Nanobody design against an ArsR/SmtB family transcription factor

The target is an ArsR/SmtB family transcription factor from Bacillales.

Target sequence: MNENIAKIASLISDTSRATILVHLMDGRAHPATKLAHVAKIKPQTASFHLNKLYEAQIVEVEKHGRHRYYKLTNHELAESLEKLLYIAPCEPIRSFKQAKANKKIQY

Starting nanobody, numbered sequentially along the chain: QVQLVESVGGLVQPGDSLRLSCAASGPTFDYYSYAWFRQVPGKEREFVSHIGPYGTTNYADSVEGRFTISRDSAKRTVYLQMNTLAPEDTAAYYCAAARFIIEDGRVVLLVLSWGQGTLVTVSS

The two are predicted to dock like this:
């Protein structure tokens, strides 16, 4: 059996990395501090996860001033992840939440 | 903030087709998912269809096969093609800009902005 599917699956199976990846699916570059915040993890932990994703060529880094920003690398990978979100949970599209203006993290 | 404006809806007969459009302004169009919801008076707003930034679509069971969502980045517009309309499709239809988040281990569609809504009436 080809190991590359298992390797990709293991990278997305971590709850924190999955949260980071879903946040990155808007196609924008996001700072590591924002990604740590949305995943509810310490900045050092977020950097560890982002480095794993970078080494696996799932994300790329862009330098904006002194800060590192991360985004998904290619369209086909992002499309595949998007399809996985629709398959995995049976209810995610039927569940929705309204962003509150004064509580809103700038997504 | 993304601002959304739906096209004028309409009054149609059962079996007719109608196409709704939703013009988006504000931040880059390509960053967001877009969705259509609908609401019958006295009921909660319900999901109809969703299209992600990478083109993946999803539909409520009640409209699958009859409705088609699409997006046009050049025109910054989202469409809902509604075929084989029936009286139960009568509702106010709302365009939404949204994104997926994970909250408490669950995938949630977070709605960031709503359109004003447009009425579609399918007469019996």
């Amino acid at each position: 059996m080809n190991e590359n599917i298992a390797k990709i699956a293991s990278l997305i199976s971590d709850t924190s990395r999955a949260t980071i990846l879903v946040h990155l699916m808007d196609g924008r570059a996001h700072p590591a501090t924002k990604l740590a915040h949305v995943a509810k993890i310490k900045p050092q932990t977020a950097s560890f996860h982002l480095n794993k994703l970078y080494e696996a060529q799932i994300v790329e880094v862009e330098k904006h001033g002194r800060h590192r920003y991360y985004k998904l690398t290619n369209h086909e990978l992002a499309e595949s992840l998007e399809k996985l979100l629709y398959i995995a949970p049976c209810e995610p599209i039927r569940s929705f939440k309204q962003a509150k203006a004064n509580k809103k993290i700038q997504y | 903030q993304v601002q959304l404006v739906e096209s004028v809806g309409g009054l149609v007969q059962p079996g007719d087709s109608l196409r709704l459009s939703c013009a988006a302004s504000g931040p880059t169009f390509d960053y967001y998912s877009y969705a259509w919801f609908r609401q019958v008076p006295g009921k909660e707003r319900e999901f109809v269809s969703h299209i992600g930034p990478y083109g993946t679509t999803n539909y409520a069971d009640s409209v699958e096969g009859r409705f088609t969502i699409s997006r046009d980045s050049a025109k910054r517009t989202v469409y809902l093609q509604m075929n084989t309309l029936a009286p139960e499709d009568t509702a106010a239809y709302y365009c939404a800009a949204a994104r997926f988040i994970i909250e408490d281990g669950r995938v949630v569609l977070l709605v960031l902005s709503w359109g004003q809504g447009t009425l579609v009436t399918v007469s019996s």

Every structure and outcome here is a model's prediction, not an experimental result.

According to the prediction, P53N/N58R/F100Q makes the binder better at holding the target. In CDR2, Pro53 only grazes the target, whereas Asn53 hydrogen-bonds through its backbone to target Glu82. Arg58 keeps Asn58's contact with target Tyr86, adds a hydrogen bond to that residue's backbone and reaches target Ile93. In CDR3, Gln100 stays against target Leu85 but gives up Phe100's contact with Tyr86. The added hydrogen bonds may explain the gain, and all three changes are carried forward.

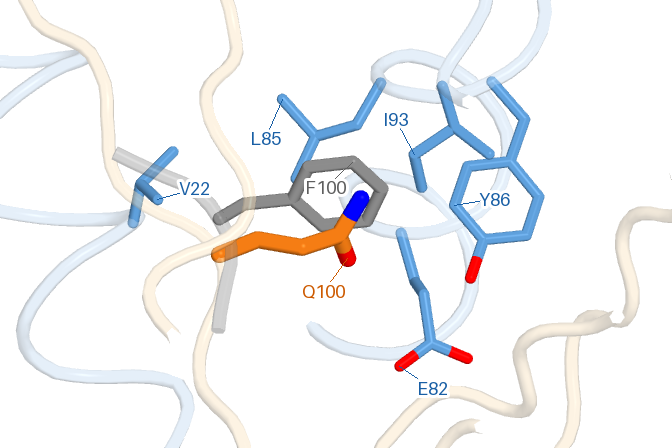
F100Q near target Glu82, Leu85 and Tyr86, with the old side chain in gray, the new one in orange and target residues in blue. The close-ups each come from a single predicted structure, whose polar contacts are dashed; only those that persist from model to model count as bonds in the text.

In the G52Y/L110I variant, the predicted bond with the target is weaker than in the best design so far. Tyr52 puts a ring against target Glu82 and Tyr86, which glycine hardly reached, and Ile110 in CDR3 finds target Ala99. However, binder Thr56 and Arg58 stop resting on Tyr86, and binder Gln100 leaves target Leu85. The bulky ring may be crowding out useful neighbors. Neither change is kept.

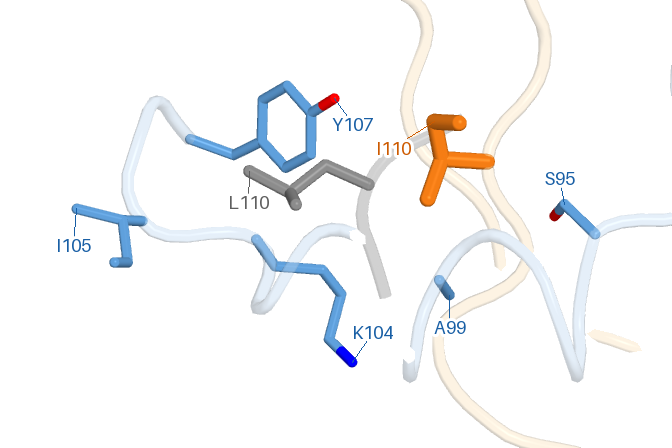
L110I with target Ser95, Ala99 and Lys104.

The likely effect of V107R/V108G, as modelled, is that binding gets stronger. Both CDR3 valines had only marginal contact. Arg107 now lies against target Leu85, while Gly108 makes no lasting contact. The binder resettles, its Gln100 hydrogen-bonding to target Glu82 and its Ile102 reaching Leu85. Arginine's reach, glycine's flexibility or both may let the loop sit better. This becomes the best design so far.

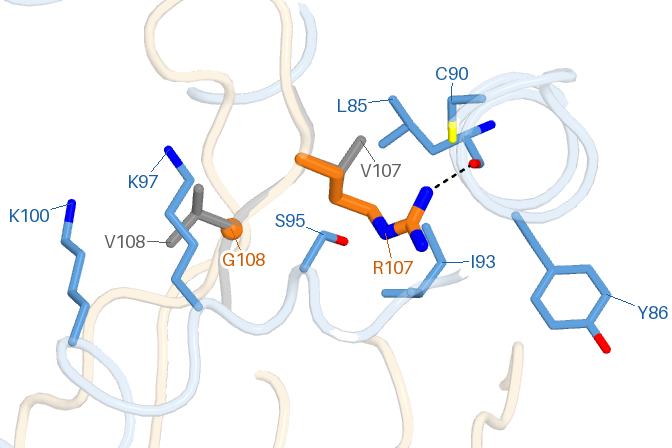
V107R/V108G with target Leu85, Tyr86, Cys90 and Lys97.

Binding to the target under R99Y/I102H is predicted to be severely impaired. In CDR3, Arg99 hydrogen-bonded to target His23 and formed a salt bridge with target Asp26. Uncharged Tyr99 loses these and lies against target Ile105 and Tyr107 in a shifted pose. Binder Ile102 covered a largely nonpolar helical patch of target Ala18, Thr19, Val22 and Leu85, where the more polar His102 finds no stable hold. Losing both anchors plausibly explains the size of the drop, and the variant is discarded.

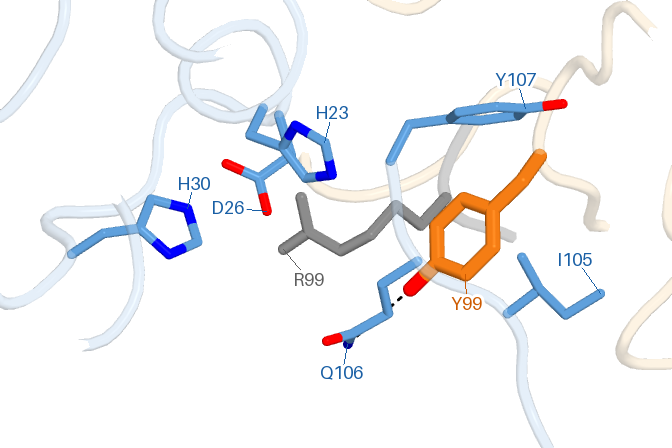
R99Y with target His23, Asp26, Ile105 and Tyr107.

Variant T57G/R58H/L109I has decreased predicted affinity relative to the best design so far. In CDR2, Gly57 loses threonine's faint contact with target Tyr86, and His58 touches that ring as arginine did. Ile109 in CDR3 gains target Ile93. The cost may lie elsewhere: the binder moves, its Arg99 stops nestling against target His23, and its Gln100 loses the hydrogen bond to target Glu82. These changes are dropped.

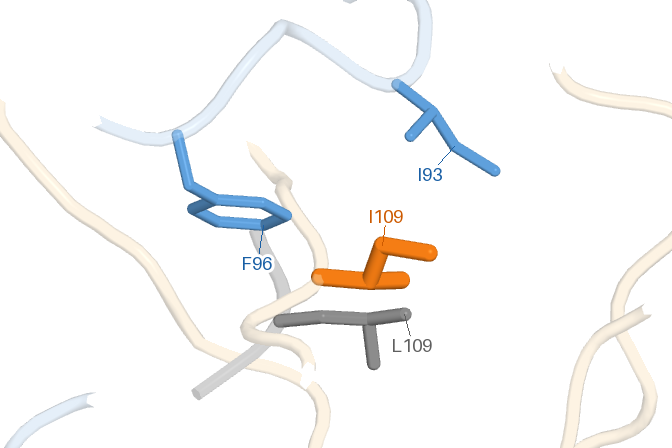
L109I with target Ile93 and Phe96.

Per the model, G55N/I101Q probably leaves recognition of the target intact. Asn55 in CDR2 keeps glycine's backbone hydrogen bond to target Glu82, which needs no particular side chain. Gln101 in CDR3 only brushes target Val22, as isoleucine did. The pose shifts and binder Asp104 pairs with target Lys40, but with no net benefit, so the best design so far stands.

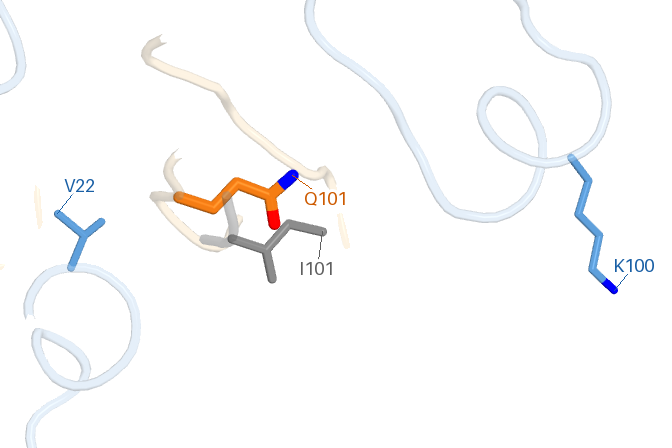
I101Q with target Val22 and Lys100.

According to the prediction, R99Y/R107N makes the binder worse at holding the target. Tyr99 this time touches target Asp26 and hydrogen-bonds to target Arg28, but again lacks the salt bridge and the bonds to target His23. In the altered pose, binder Asn107 hydrogen-bonds to the backbones of target Leu85 and Glu91. These new bonds apparently do not make up for what the arginines provided, and both setbacks with Tyr99 suggest that this position favors a positive charge. Neither change is retained.

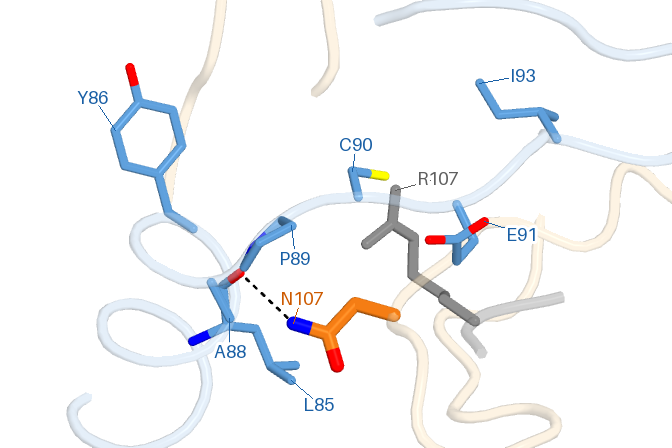
R107N with target Leu85, Tyr86 and Glu91.

In the R58K/V111I/L112S variant, the modelled bond with the target is about as strong as in the best design so far. Lys58, long and positive like arginine, stays on target Tyr86 and also meets target Tyr107. In CDR3, Ile111 trades valine's contact with target Ala101 for one with target Ile105 and a backbone hydrogen bond to target Lys103. Position 112 has no steady contact either way. The extra hold on the target's C-terminal stretch brings no evident gain, and the variant is set aside.

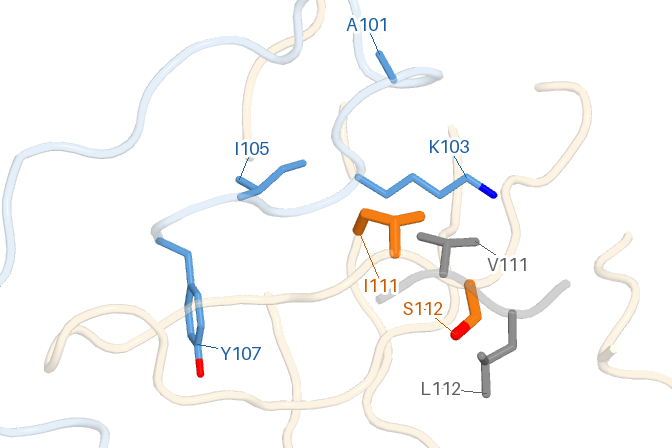
V111I/L112S with target Ala101, Lys103 and Ile105.

The model's expected effect of R99K/I102L is that binding gets stronger. Lys99 keeps the salt bridge to target Asp26 and the hydrogen bond to target His23's backbone, though not the one to its side chain. Leu102 covers the same target Ala18, Thr19, Val22 and Leu85 as isoleucine. The gain may come from the accompanying change of pose, which brings binder Phe37 onto target Ile93, binder Gln100 onto target Met25, and binder Asp104 into a salt bridge with target Lys40. Both changes are carried forward.

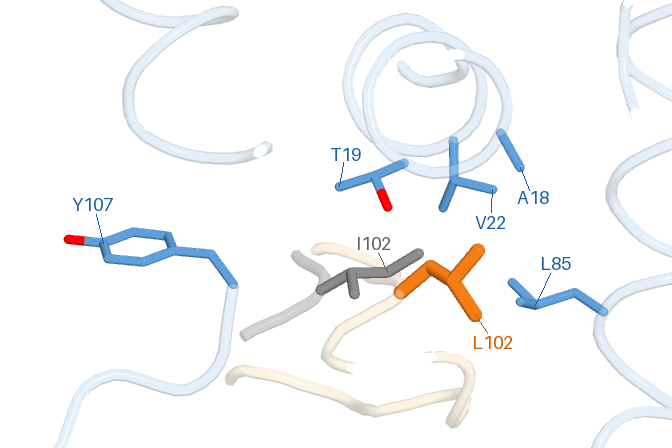
I102L with target Ala18, Thr19, Val22 and Leu85.

Binding under Y32D/I101R/R107D is computed to be greatly impaired. Binder positions 32, in CDR1, and 101 have little contact before or after. Binder Arg107, however, had come to lie along target Leu85, Tyr86 and Cys90, hydrogen-bonding to the backbones of target Tyr86 and Ala88 and pairing its own backbone with target Pro89 and Glu91. Short, negative Asp107 keeps none of this and would be a poor partner for backbone carbonyls. Binder Lys99 also leaves target His23 as the pose moves. Arg107 is the most obvious loss, though it is not tested alone, and the variant is discarded.

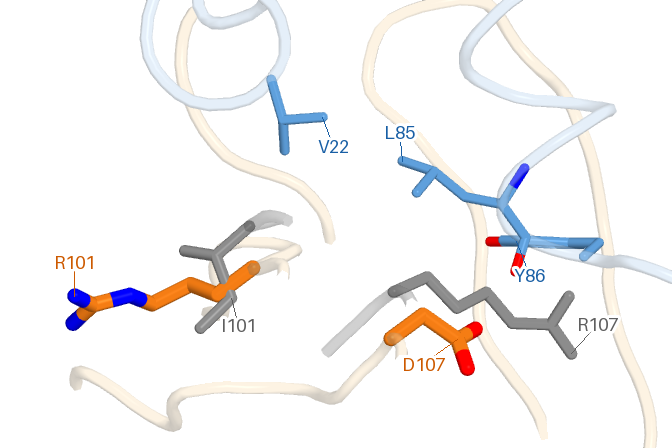
R107D/I101R with target Val22, Leu85 and Tyr86, the old binder laid onto the new pose.

For variant Q100L/L102I, predicted affinity is decreased relative to the best design so far. Ile102 reaches the same target residues as leucine. Leu100 cannot form glutamine's hydrogen bond to target Glu82 and moves from target Met25 toward Leu85 and Tyr86, where Phe100 once sat. Binder Arg107 also loses its bonds to the backbones of target Tyr86 and Ala88. Position 100 seems to favor a polar side chain, although the change at 102 also undoes part of an earlier gain. Gln100 and Leu102 stay.

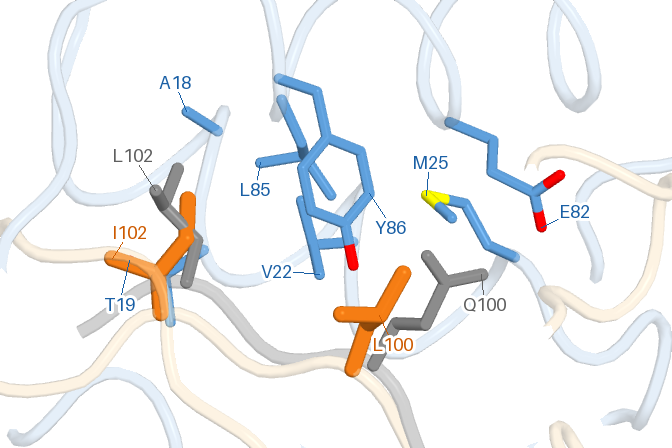
Q100L/L102I with target Val22, Met25, Glu82, Leu85 and Tyr86.

Per the model, Y31L/Y32L/R106L probably impairs recognition of the target. In CDR1, Leu31 still touches target Arg28, while Leu32 loses tyrosine's slight contact with it. In CDR3, Arg106 lay against target Pro89 and formed a salt bridge with target Glu91, and Leu106 scarcely reaches either. The pose shifts, and binder Arg107 loses its backbone pairing with the same loop. A looser grip there probably outweighs new contacts with target Lys104, and the changes are dropped.

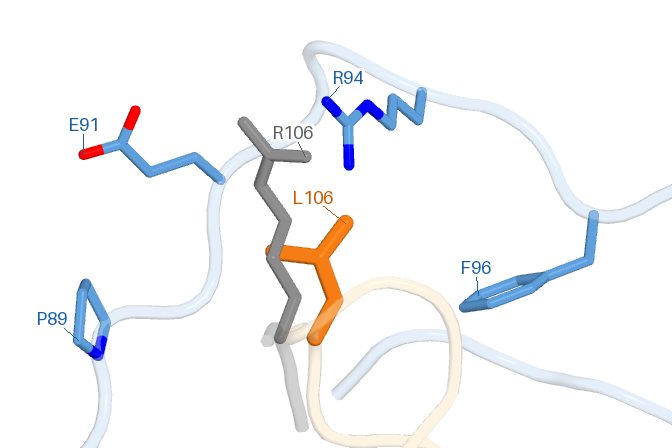
R106L with target Pro89, Glu91 and Arg94.

According to the prediction, D30S/Y54F makes the binder no better or worse at holding the target. Position 30 in CDR1 only skims target Asp26 either way. In CDR2, Phe54 lacks the hydroxyl that bonded to target Met25's backbone, and loses touch with Met25 and target His75. Its ring stays on target Ala78, Glu79 and Glu82, while binder Thr56 and Gln100 gain hydrogen bonds to target Lys83 and Tyr86, respectively. The hydroxyl appears dispensable here, but the variant is not adopted.

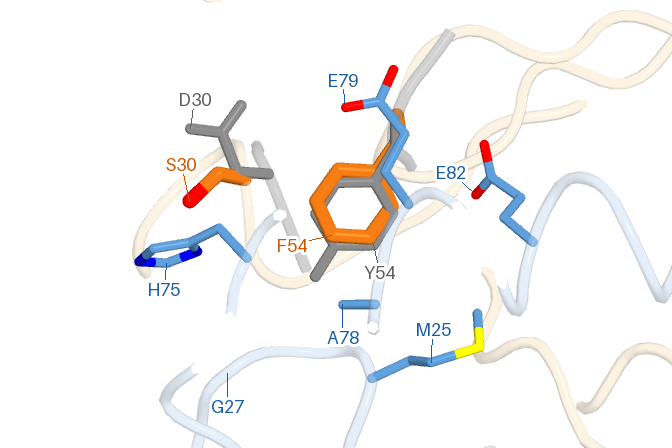
D30S/Y54F with target Met25, His75, Ala78, Glu79 and Glu82.

In the Y31S/Y54F/I101D variant, the predicted bond with the target is far weaker than in the best design so far. Ser31 gains hydrogen bonds to target Arg28 and the backbone of target Asp26, and Phe54 again keeps most ring contacts. Asp101 meets target Lys104, where isoleucine had grazed target Val22 and Leu85. The binder shifts, its Gln100 leaving target Met25, its Leu102 leaving target Thr19 and its Asp104 parting from target Lys40. Since Phe54 was tolerated before, suspicion falls on the other changes, perhaps a charge at 101 unsettling CDR3. None is kept.

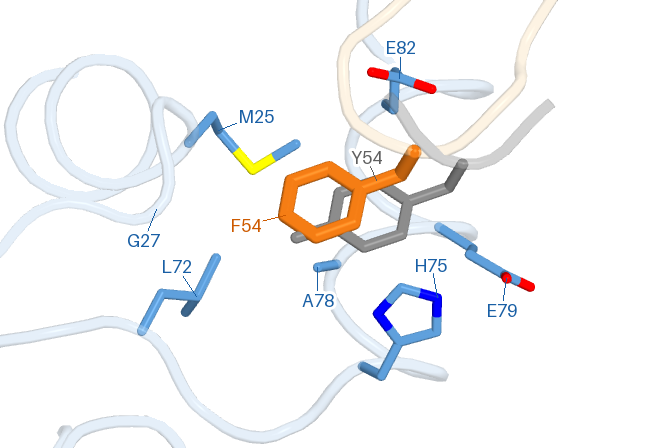
Y54F with target Met25, Ala78, Glu79 and Glu82.

The likely effect of D30Q/E103R/G105N is that predicted binding gets neither stronger nor weaker. Gln30 and Asn105 remain at the fringe of the interface. In CDR3, Arg103 gives up glutamate's salt bridge to target Lys40 and sits near the like charges of Lys40 and target Arg94, but gains contact with Arg94 and target Glu91. These effects may cancel, or the salt bridge may matter little. The best design so far is unchanged.

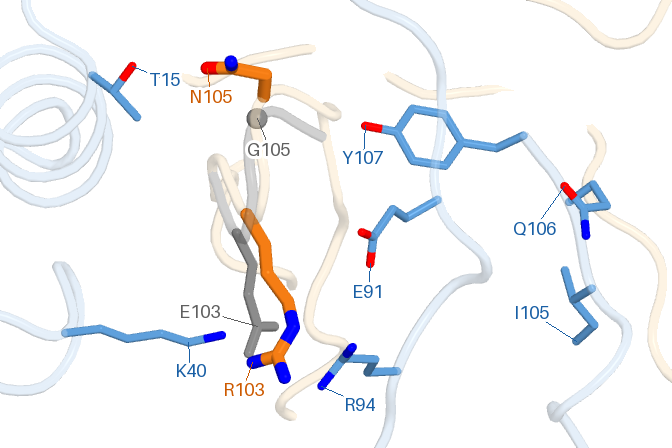
E103R/G105N with target Thr15, Lys40, Glu91 and Arg94.

Binding under D30N/G55P/L110F is predicted to be impaired. Asn30 is as peripheral as aspartate. Pro55 has no backbone NH and loses the hydrogen bond to target Glu82 that glycine and asparagine both made. Phe110 leaves target Phe96 for target Lys103, Lys104 and Ile105, while binder Leu102 loses target Thr19 and binder Leu109 loses target Ile93. Either the proline or the larger ring could be responsible, and the variant is discarded.

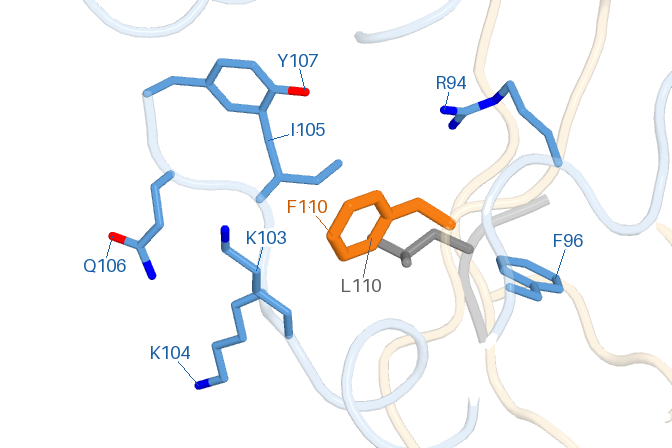
L110F with target Phe96, Lys103, Lys104 and Ile105.

Variant G105D/R106Y has lower computed affinity than the best design so far. In CDR3, Asp105 adds a hydrogen bond to target Thr15 that glycine lacked. Tyr106 lies along target Pro89, Cys90 and Glu91 but cannot keep arginine's salt bridge, and binder Leu109 slips off target Ile93. As with Leu106, the setback coincides with losing the positive charge beside Glu91, which added surface contact does not seem to replace. Neither change is kept.

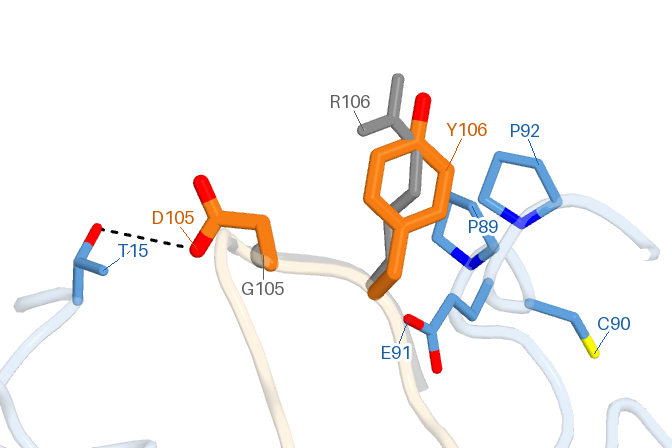
G105D/R106Y with target Thr15, Pro89, Cys90 and Glu91.

The best design overall carries P53N/N58R/R99K/F100Q/I102L/V107R/V108G. It is predicted to bind far better than the starting nanobody, and its interface is modelled with confidence.

Final sequence: QVQLVESVGGLVQPGDSLRLSCAASGPTFDYYSYAWFRQVPGKEREFVSHIGNYGTTRYADSVEGRFTISRDSAKRTVYLQMNTLAPEDTAAYYCAAAKQILEDGRRGLLVLSWGQGTLVTVSS

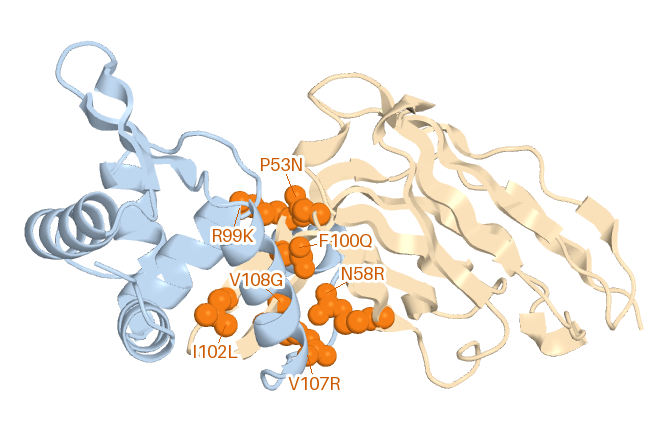
The final complex, with the target in pale blue, the binder in pale orange and side chains that differ from the start as orange spheres.

The predictions favor a binder that grips this target mainly through CDR2 and CDR3, although every variant combined changes, so single-position preferences are inferences. In CDR2, they favor a backbone at 53 to 56 that can hydrogen-bond to target Glu82, an aromatic ring at 54 against target Ala78 and Glu79, and arginine or lysine at 58 on target Tyr86. In CDR3, they favor lysine or arginine at 99 for target His23 and Asp26, glutamine at 100 for Glu82, and an aliphatic side chain at 102, leucine in the best design, for target Ala18, Thr19, Val22 and Leu85. Arginines at binder 106 and 107 suit the target's Leu85 to Glu91 stretch, the first pairing with Glu91 and the second bonding to the backbone.

Binder positions 30 and 103 look tolerant, and extra contacts with the target's C-terminal stretch bring no evident reward. The predictions argue against bulk at binder 52, proline at 55, histidine at 102, a charge at 101, and removing the positive charge at 99, 106 or 107.